User: My target is a GntR family transcriptional regulator from Allobaculum, possibly just one domain of it, and I have a 77-residue minibinder. How does the starting design sit?

Target: MDYSFRNDSPVYLQLASILEGAIVRGEFAPGDKLPSVREIALESRTNINTVQKALARLESQGLIETRRTSGKYVCDNPETLAGQKREAAKTLCETFLRGMQALGFSASESIRLLKEGVNDGTERSSSQ

Starting binder: SIWDAVERLLDEIAAARISEADRRRLLTELLALSREVRKRPKEFPEGDPRTPPGKAIMARLRALRAQARRYQREAGQ

Computed backbone of the complex, before any changes:
């Protein structure tokens, strides 16, 4: 598990995103027991409260669940995991559009620029 | 439970007055051992330390704790 954090956003959100990615990629398989809060804190070099906030976020999203005194486990429902993957993609799109709006682009212009970027990437070396 | 023993050893390693290199070495081994148990829930139901596989894990945890205490004594010299 590679933990690398930027200084431009809350660490607990970045940690939640890293763990979510690991779940979606299957590094933590459905039904797997997660490392404990302390194990995550030590491996990620973050404090206990940051890890607890990250795990609470994952639990509220339905990606993990608490089993009484046994700890936290990856959700073993494939539909839930597929749904969370779709929600993560939706969040990325919303973040992109909000960033573009801050630069003064409408959603339509932003989509057009994305299409142009794909087109430029395929024709960049031969463009005349 | 095995999980309780892992948690206590994590605390002991975190608090130990040892070099960061030795701390990292111990944590790497402990985290790998914890992963072994997490990935085999049928062999370690509820983290039970009393089964033959559980007893073997507990022996490895005791060996790690002994190593941590050895590093601490050496660092105090």

Model: Every structure and binding effect here comes from prediction, and none is measured. The binder docks through two helices. On the first, W3 lies against target K33, E7 hydrogen-bonds to target S36, E7 and D11 form salt bridges with target R38, and L10 rests on target R38, E39 and L42.

On the second, L31 and S34 meet target E39. The binder's own R38 pairs with that glutamate and lies along target K33, L34 and P35, while binder K39 pairs with target D32.

User: I only have budget for variants that improve binding. Do binder changes E7->D, R38->M and E46->D together qualify?

Model: They don't; predicted binding drops sharply, with no reliable pose. Methionine cannot replace binder R38's salt bridge to target E39, a plausible cause. But the acids at 7 and at loop position 46, which grazes target S70, are shortened too, so blame stays open.

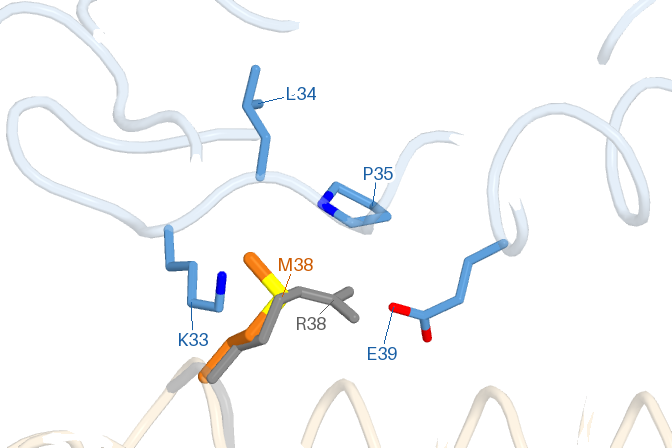
Binder R38->M overlaid on the earlier pose near target K33, L34, P35 and E39, with the old side chain gray, the new one orange and target residues blue. Throughout, dashed lines are the polar contacts of just the one model drawn; the text counts only contacts that most of the models share.

User: Do E7->Y, K39->E and E46->Q strengthen or weaken the complex?

Model: They weaken it greatly in the prediction, leaving the docking uncertain. Tyrosine replaces the acid facing target R38 with a bulky ring, and K39->E puts an acid where a lysine paired with target D32. Either could hurt, and neither is separated from E46->Q.

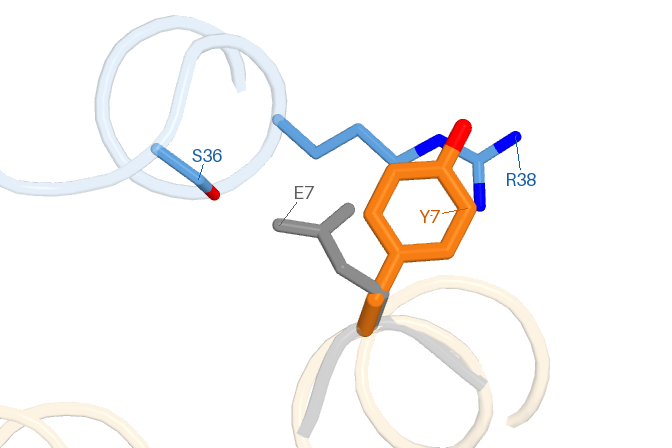
Binder E7->Y overlaid on the earlier pose near target S36 and R38.

User: What happens to binding if we go with L27->Y?

Model: It is predicted to improve. On the binder's second helix, leucine only brushes target L42, whereas tyrosine settles against it. The larger ring probably covers that hydrophobic side chain better. This variant becomes the baseline.

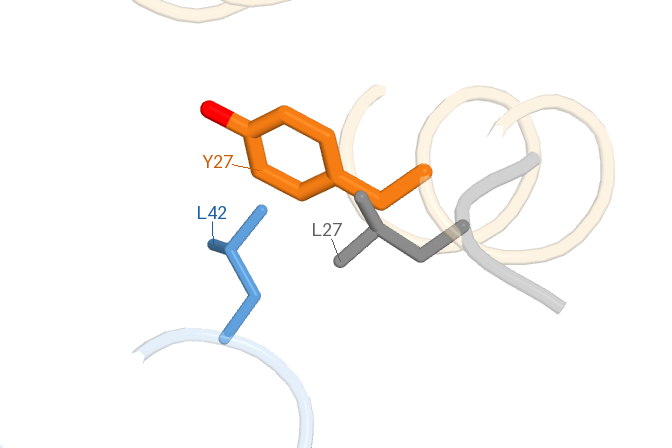
Binder L27->Y beside target L42.

User: Does E7->K earn a place in my budget?

Model: It doesn't; predicted binding is about flat, so E7 stays. Lysine gives up the hydrogen bond to target S36 and the salt bridge to target R38, which it now only skims. The contacts don't explain why that costs so little, though binder D11 may be covering the arginine.

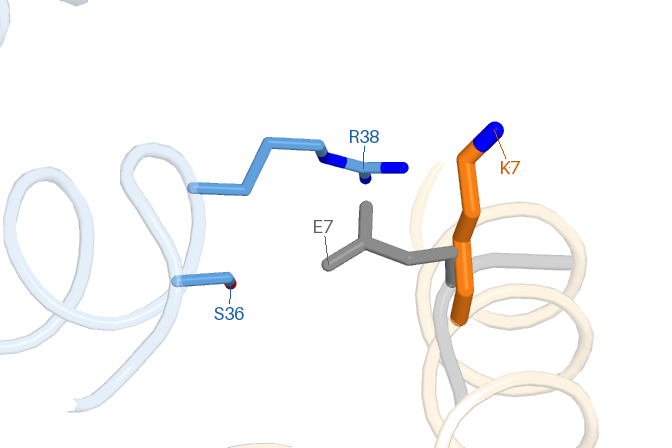
Binder E7->K beside target S36 and R38.

User: Is the complex stronger or weaker with W3->F and R50->D?

Model: Stronger, as modelled, and both changes join the baseline. Phenylalanine lies against target K33 as tryptophan did; either ring suits a lysine's hydrocarbon stem. Binder position 50, in a loop, has no lasting target contact before or after. The contacts neither explain the gain nor assign the credit.

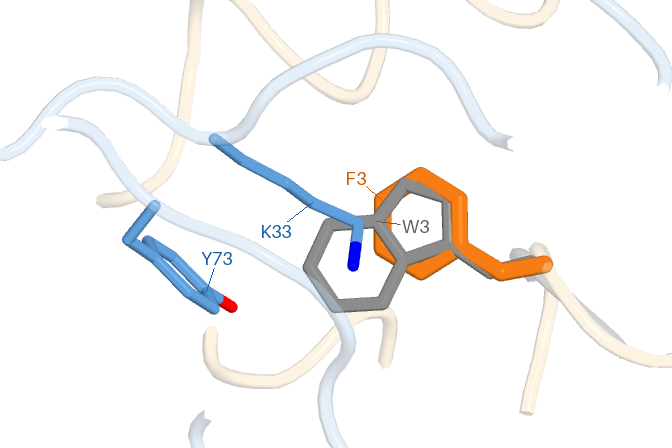
Binder W3->F with target K33 and Y73.

User: What happens with V6->I, L10->I and R38->H?

Model: Predicted binding gets weaker. Binder H38 lies along target K33, L34 and P35 and hydrogen-bonds to the K33 backbone, but the salt bridge to target E39 is gone. Binder position 10 shifts from target R38 to L42, while position 6 still just grazes target E39. The lost charge pair is a reasonable suspect, though not isolated.

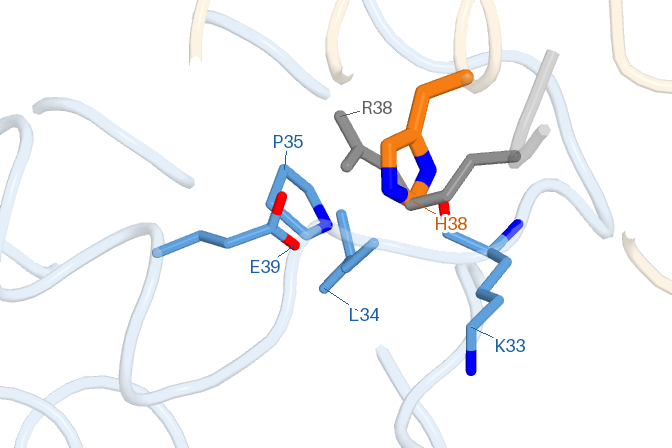
Binder R38->H with target K33, L34, P35 and E39.

User: Would E7->P with S34->F qualify as an improvement?

Model: No; expected binding falls steeply, and no dependable pose emerges. Proline tends to disrupt a helix and cannot reproduce E7's bonds to target S36 and R38. Phenylalanine replaces the small hydroxyl bonded to target E39 with a large nonpolar ring. Either could be responsible.

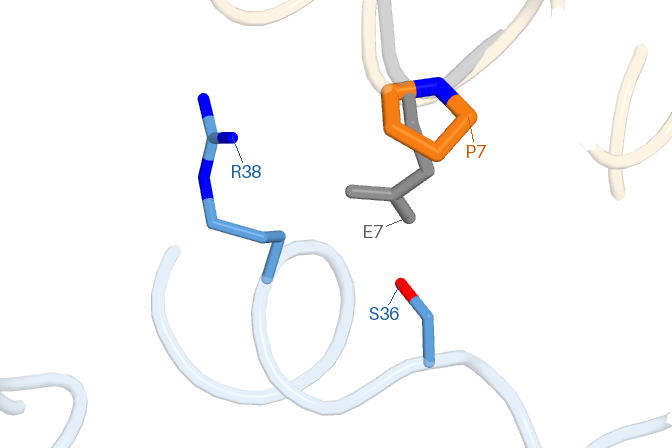
Binder E7->P overlaid on the earlier pose near target S36 and R38.

User: Do E7->V, D11->M and R24->E strengthen or weaken it?

Model: They weaken it badly in the prediction, with no settled placement. Both first-helix acids that paired with target R38 are gone, while binder R24 had only a marginal contact with target R45. Since losing E7's charge alone is tolerated, leaving target R38 without any acidic partner may be the problem.

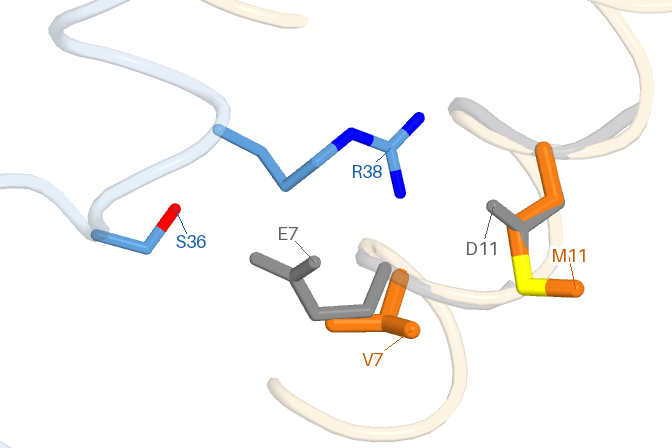
Binder D11->M and E7->V overlaid on the earlier pose near target S36 and R38.

User: And if we go with S34->E, R38->A and K39->M?

Model: Predicted binding gets much weaker, and the docking is unresolved. The second helix loses its salt bridges to target E39 and D32, and an acid replaces the serine that bonded to target E39. Together these probably make a poor match for the target's acidic patch.

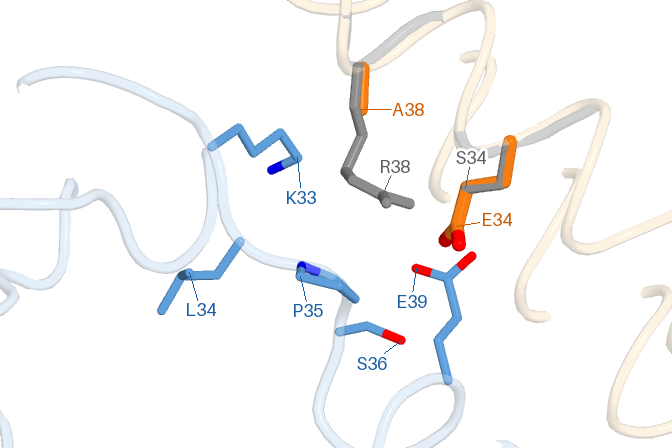
Binder R38->A and S34->E overlaid on the earlier pose near target K33, L34, P35, S36 and E39.

User: Are V6->N, E7->L and R38->K worth my budget?

Model: They aren't; computed binding goes far down, without a trustworthy pose. Leucine cannot make E7's polar contacts, and asparagine, near target E39, is a poor helix former. Lysine keeps binder R38's charge but changes its shape. This variant can't separate those effects.

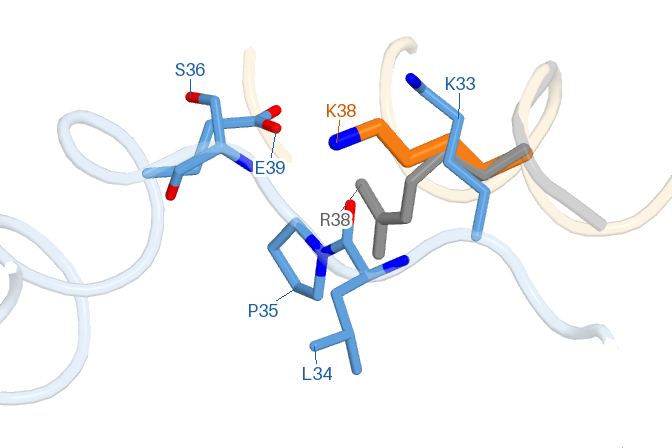
Binder R38->K overlaid on the earlier pose near target K33, L34, P35, S36 and E39.

User: Do E7->D, T28->P and E36->F strengthen or weaken the complex?

Model: They strengthen it in the prediction, and all three enter the baseline. Binder D7 keeps the bonds to target S36 and R38 and now also nestles against that arginine, despite sitting near the like-charged target E39. Binder L10 gains contact with target E39, and D11 with the body of target R38.

The shorter acid may let the first helix sit closer. Binder positions 28 and 36, on the second helix, make no steady target contact, but could act through the fold, so D7 can't take sole credit.

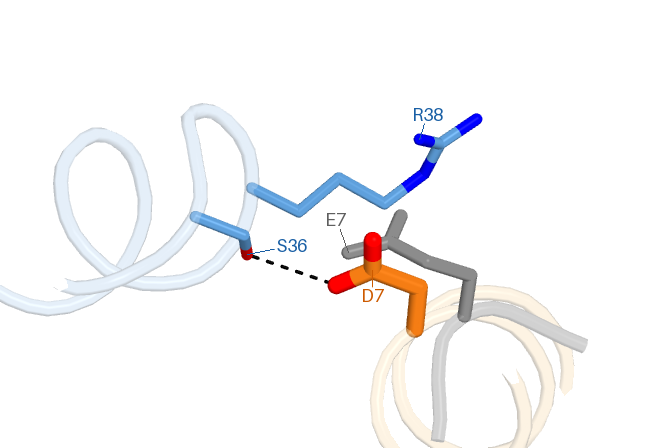
Binder E7->D beside target S36 and R38.

User: What happens to binding with L31->F and K39->H?

Model: It is predicted to get much weaker. Binder F31 rests on target E39, L42 and E43, as leucine did. H39, however, loses the salt bridge to target D32 and a hydrogen bond to the target E27 backbone, and binder D7 is no longer close to target E39. Shorter and mostly neutral, histidine is the likelier culprit, though the ring at 31 may contribute.

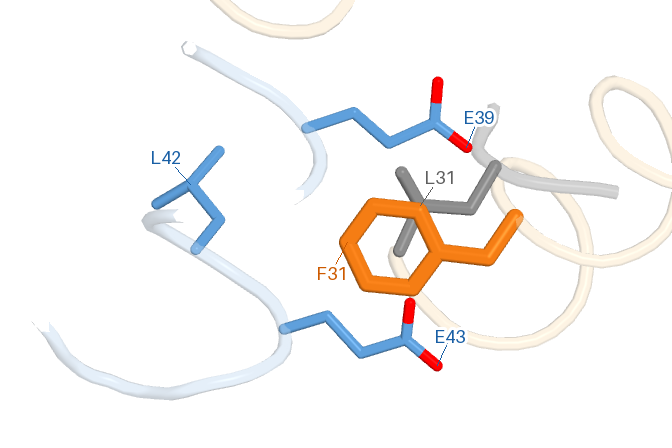
Binder L31->F with target E39, L42 and E43.

User: Do L10->A and D11->P make the cut?

Model: They don't; modelled binding drops a long way. Alanine gives up leucine's contact with target R38 and E39 and merely grazes target L42. Proline loses the salt bridge to target R38 and may bend the first helix. Binder V6 gains contact with target E39, evidently too little to compensate.

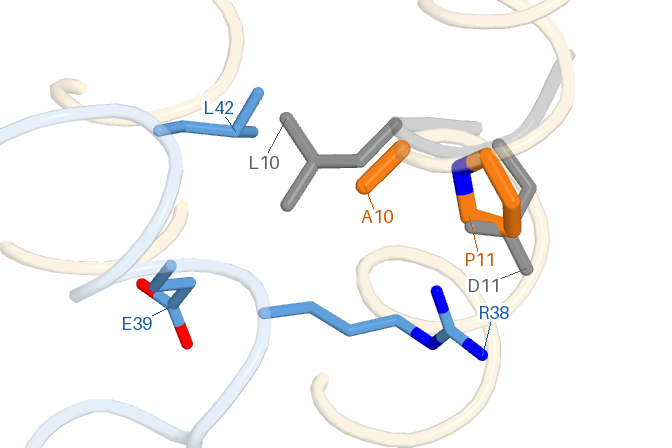
Binder L10->A and D11->P with target R38, E39 and L42.

User: Does D7->N strengthen or weaken the complex?

Model: It weakens it, by prediction. Asparagine still hydrogen-bonds to target S36 and leans on target R38, but the salt bridge disappears, as does binder L10's contact with target E39. The charge seems useful in this baseline, although the flat result for E7->K earlier shows it isn't always needed.

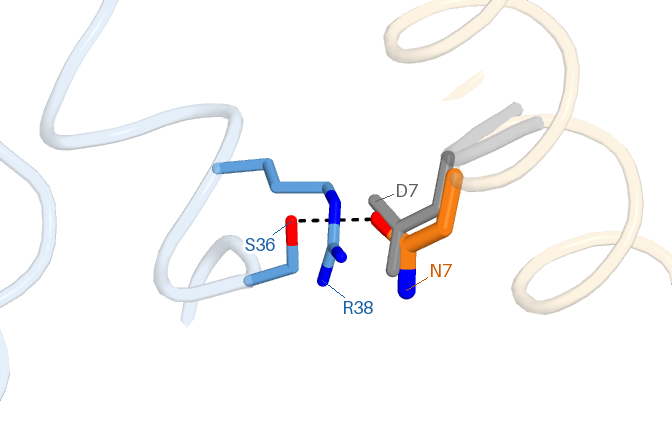
Binder D7->N beside target S36 and R38.

User: What if we go with F3->Y, D7->H and Y27->F?

Model: Expected binding gets far weaker, with no credible pose. The rings facing target K33 and L42 only gain or lose a hydroxyl, while histidine replaces the compact acid at target S36 and R38. That looks like the most disruptive change, but it isn't isolated.

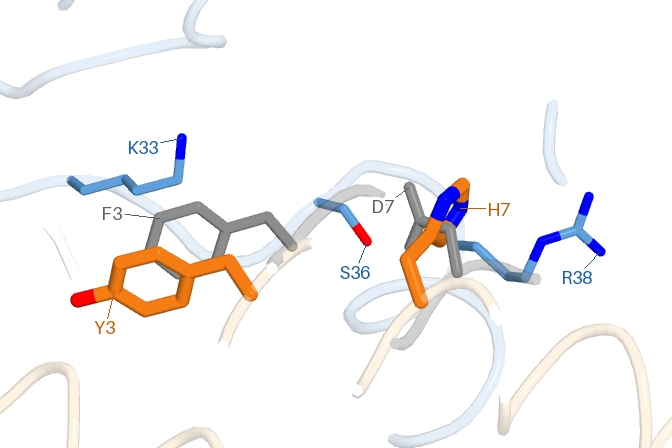
Binder D7->H and F3->Y with target K33, S36 and R38.

User: Does R38->K by itself qualify for the budget?

Model: It doesn't; predicted binding falls sharply and the pose becomes unreliable. Positive charge alone is therefore not enough. Arginine's longer reach and flat guanidinium group probably let it lie along target K33 and P35 while pairing with target E39. That fits the losses in variants carrying methionine, histidine or alanine here.

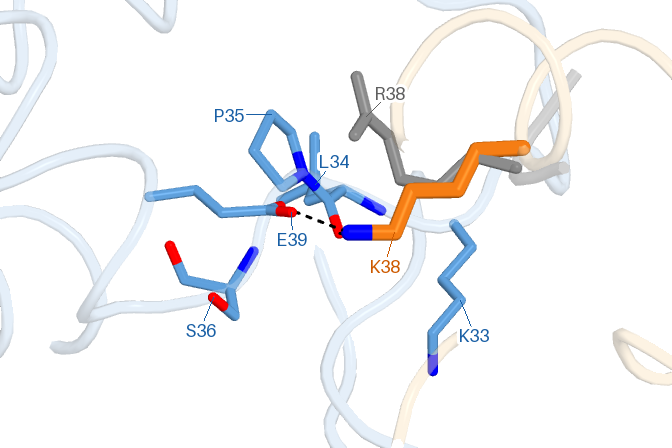
Binder R38->K with target K33, L34, P35, S36 and E39.

User: Does F3->Y alone strengthen or weaken it?

Model: Neither; computed binding is about the same, and F3 stays. Both rings rest on target K33, and the hydroxyl adds no evident contact. This change alone is thus unlikely to explain the loss when it came with D7->H and Y27->F.

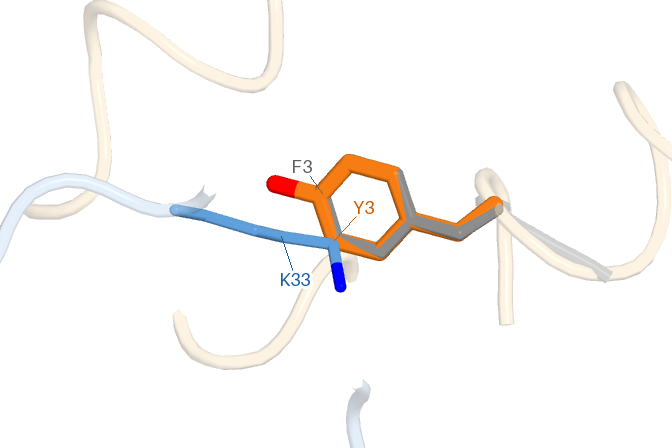
Binder F3->Y beside target K33.

User: What happens if we go with Y27->L?

Model: Predicted binding gets weaker. Leucine does lie against target L42 in this baseline, so simply touching it isn't the whole benefit. Tyrosine comes out ahead in both directions of the swap, perhaps because its broad ring fits that surface better.

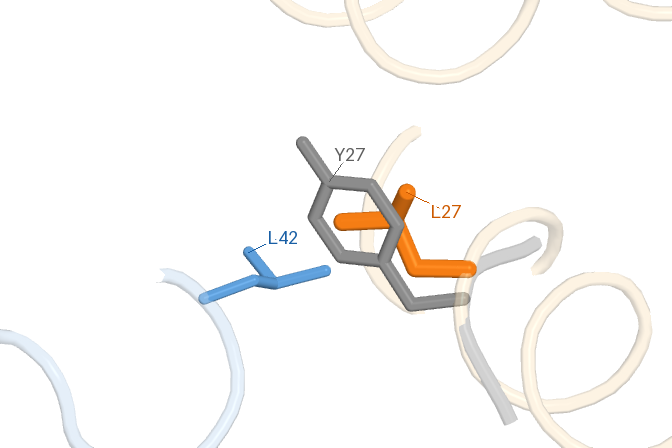
Binder Y27->L beside target L42.

User: Would you spend my budget on L10->H, Y27->V and K39->R?

Model: No; predicted binding is far lower, with no convincing pose. Histidine puts a polar ring where leucine rested on target R38 and E39, and valine offers target L42 much less surface. Arginine keeps the charge facing target D32 but alters its geometry. Their shares of the loss are unknown.

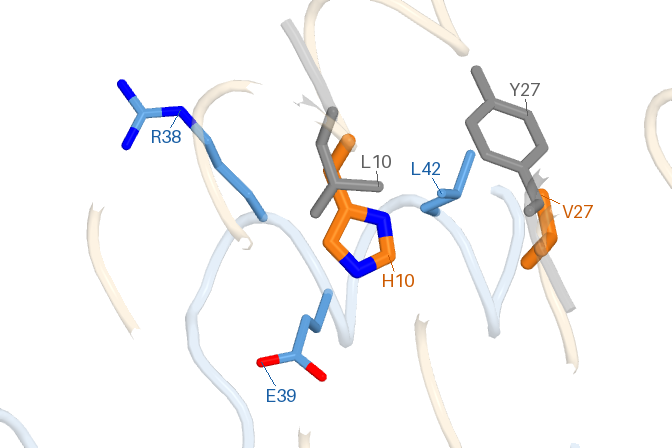
Binder L10->H and Y27->V with target R38, E39 and L42.

User: Which design comes out best, and what does this target want?

Model: The best carries W3->F, E7->D, L27->Y, T28->P, E36->F and R50->D. It is predicted to bind far better than the start, with a confidently modelled interface that includes a hydrogen bond from binder E46 to target S70.

Final binder: SIFDAVDRLLDEIAAARISEADRRRLYPELLALSRFVRKRPKEFPEGDPDTPPGKAIMARLRALRAQARRYQREAGQ

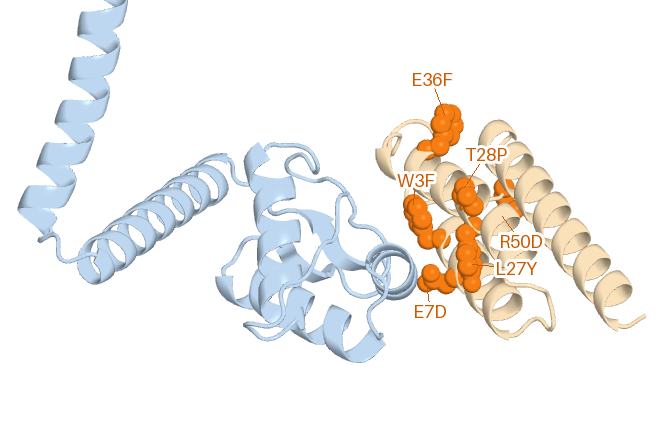
The whole final complex, with the target pale blue, the binder pale orange and side chains that differ from the start as orange spheres.

The predictions favor a binder that answers both charges on the target. For target E39 and D32, they favor arginine at binder 38, a small hydrogen-bonding serine at 34 and lysine at 39. For target R38, they favor aspartates at binder 7 and 11, with D7 also reaching target S36.

Around these, they favor phenylalanine or tyrosine at binder 3 against target K33, tyrosine at 27 against target L42, and leucines at 10 and 31 against the target helix carrying R38 to E43.

Single changes argue most clearly against lysine at binder 38, and also against asparagine at 7 and leucine at 27. Combined changes suggest, less certainly, avoiding prolines at 7 or 11, removing both acids facing target R38, or placing acids at binder 34 or 39.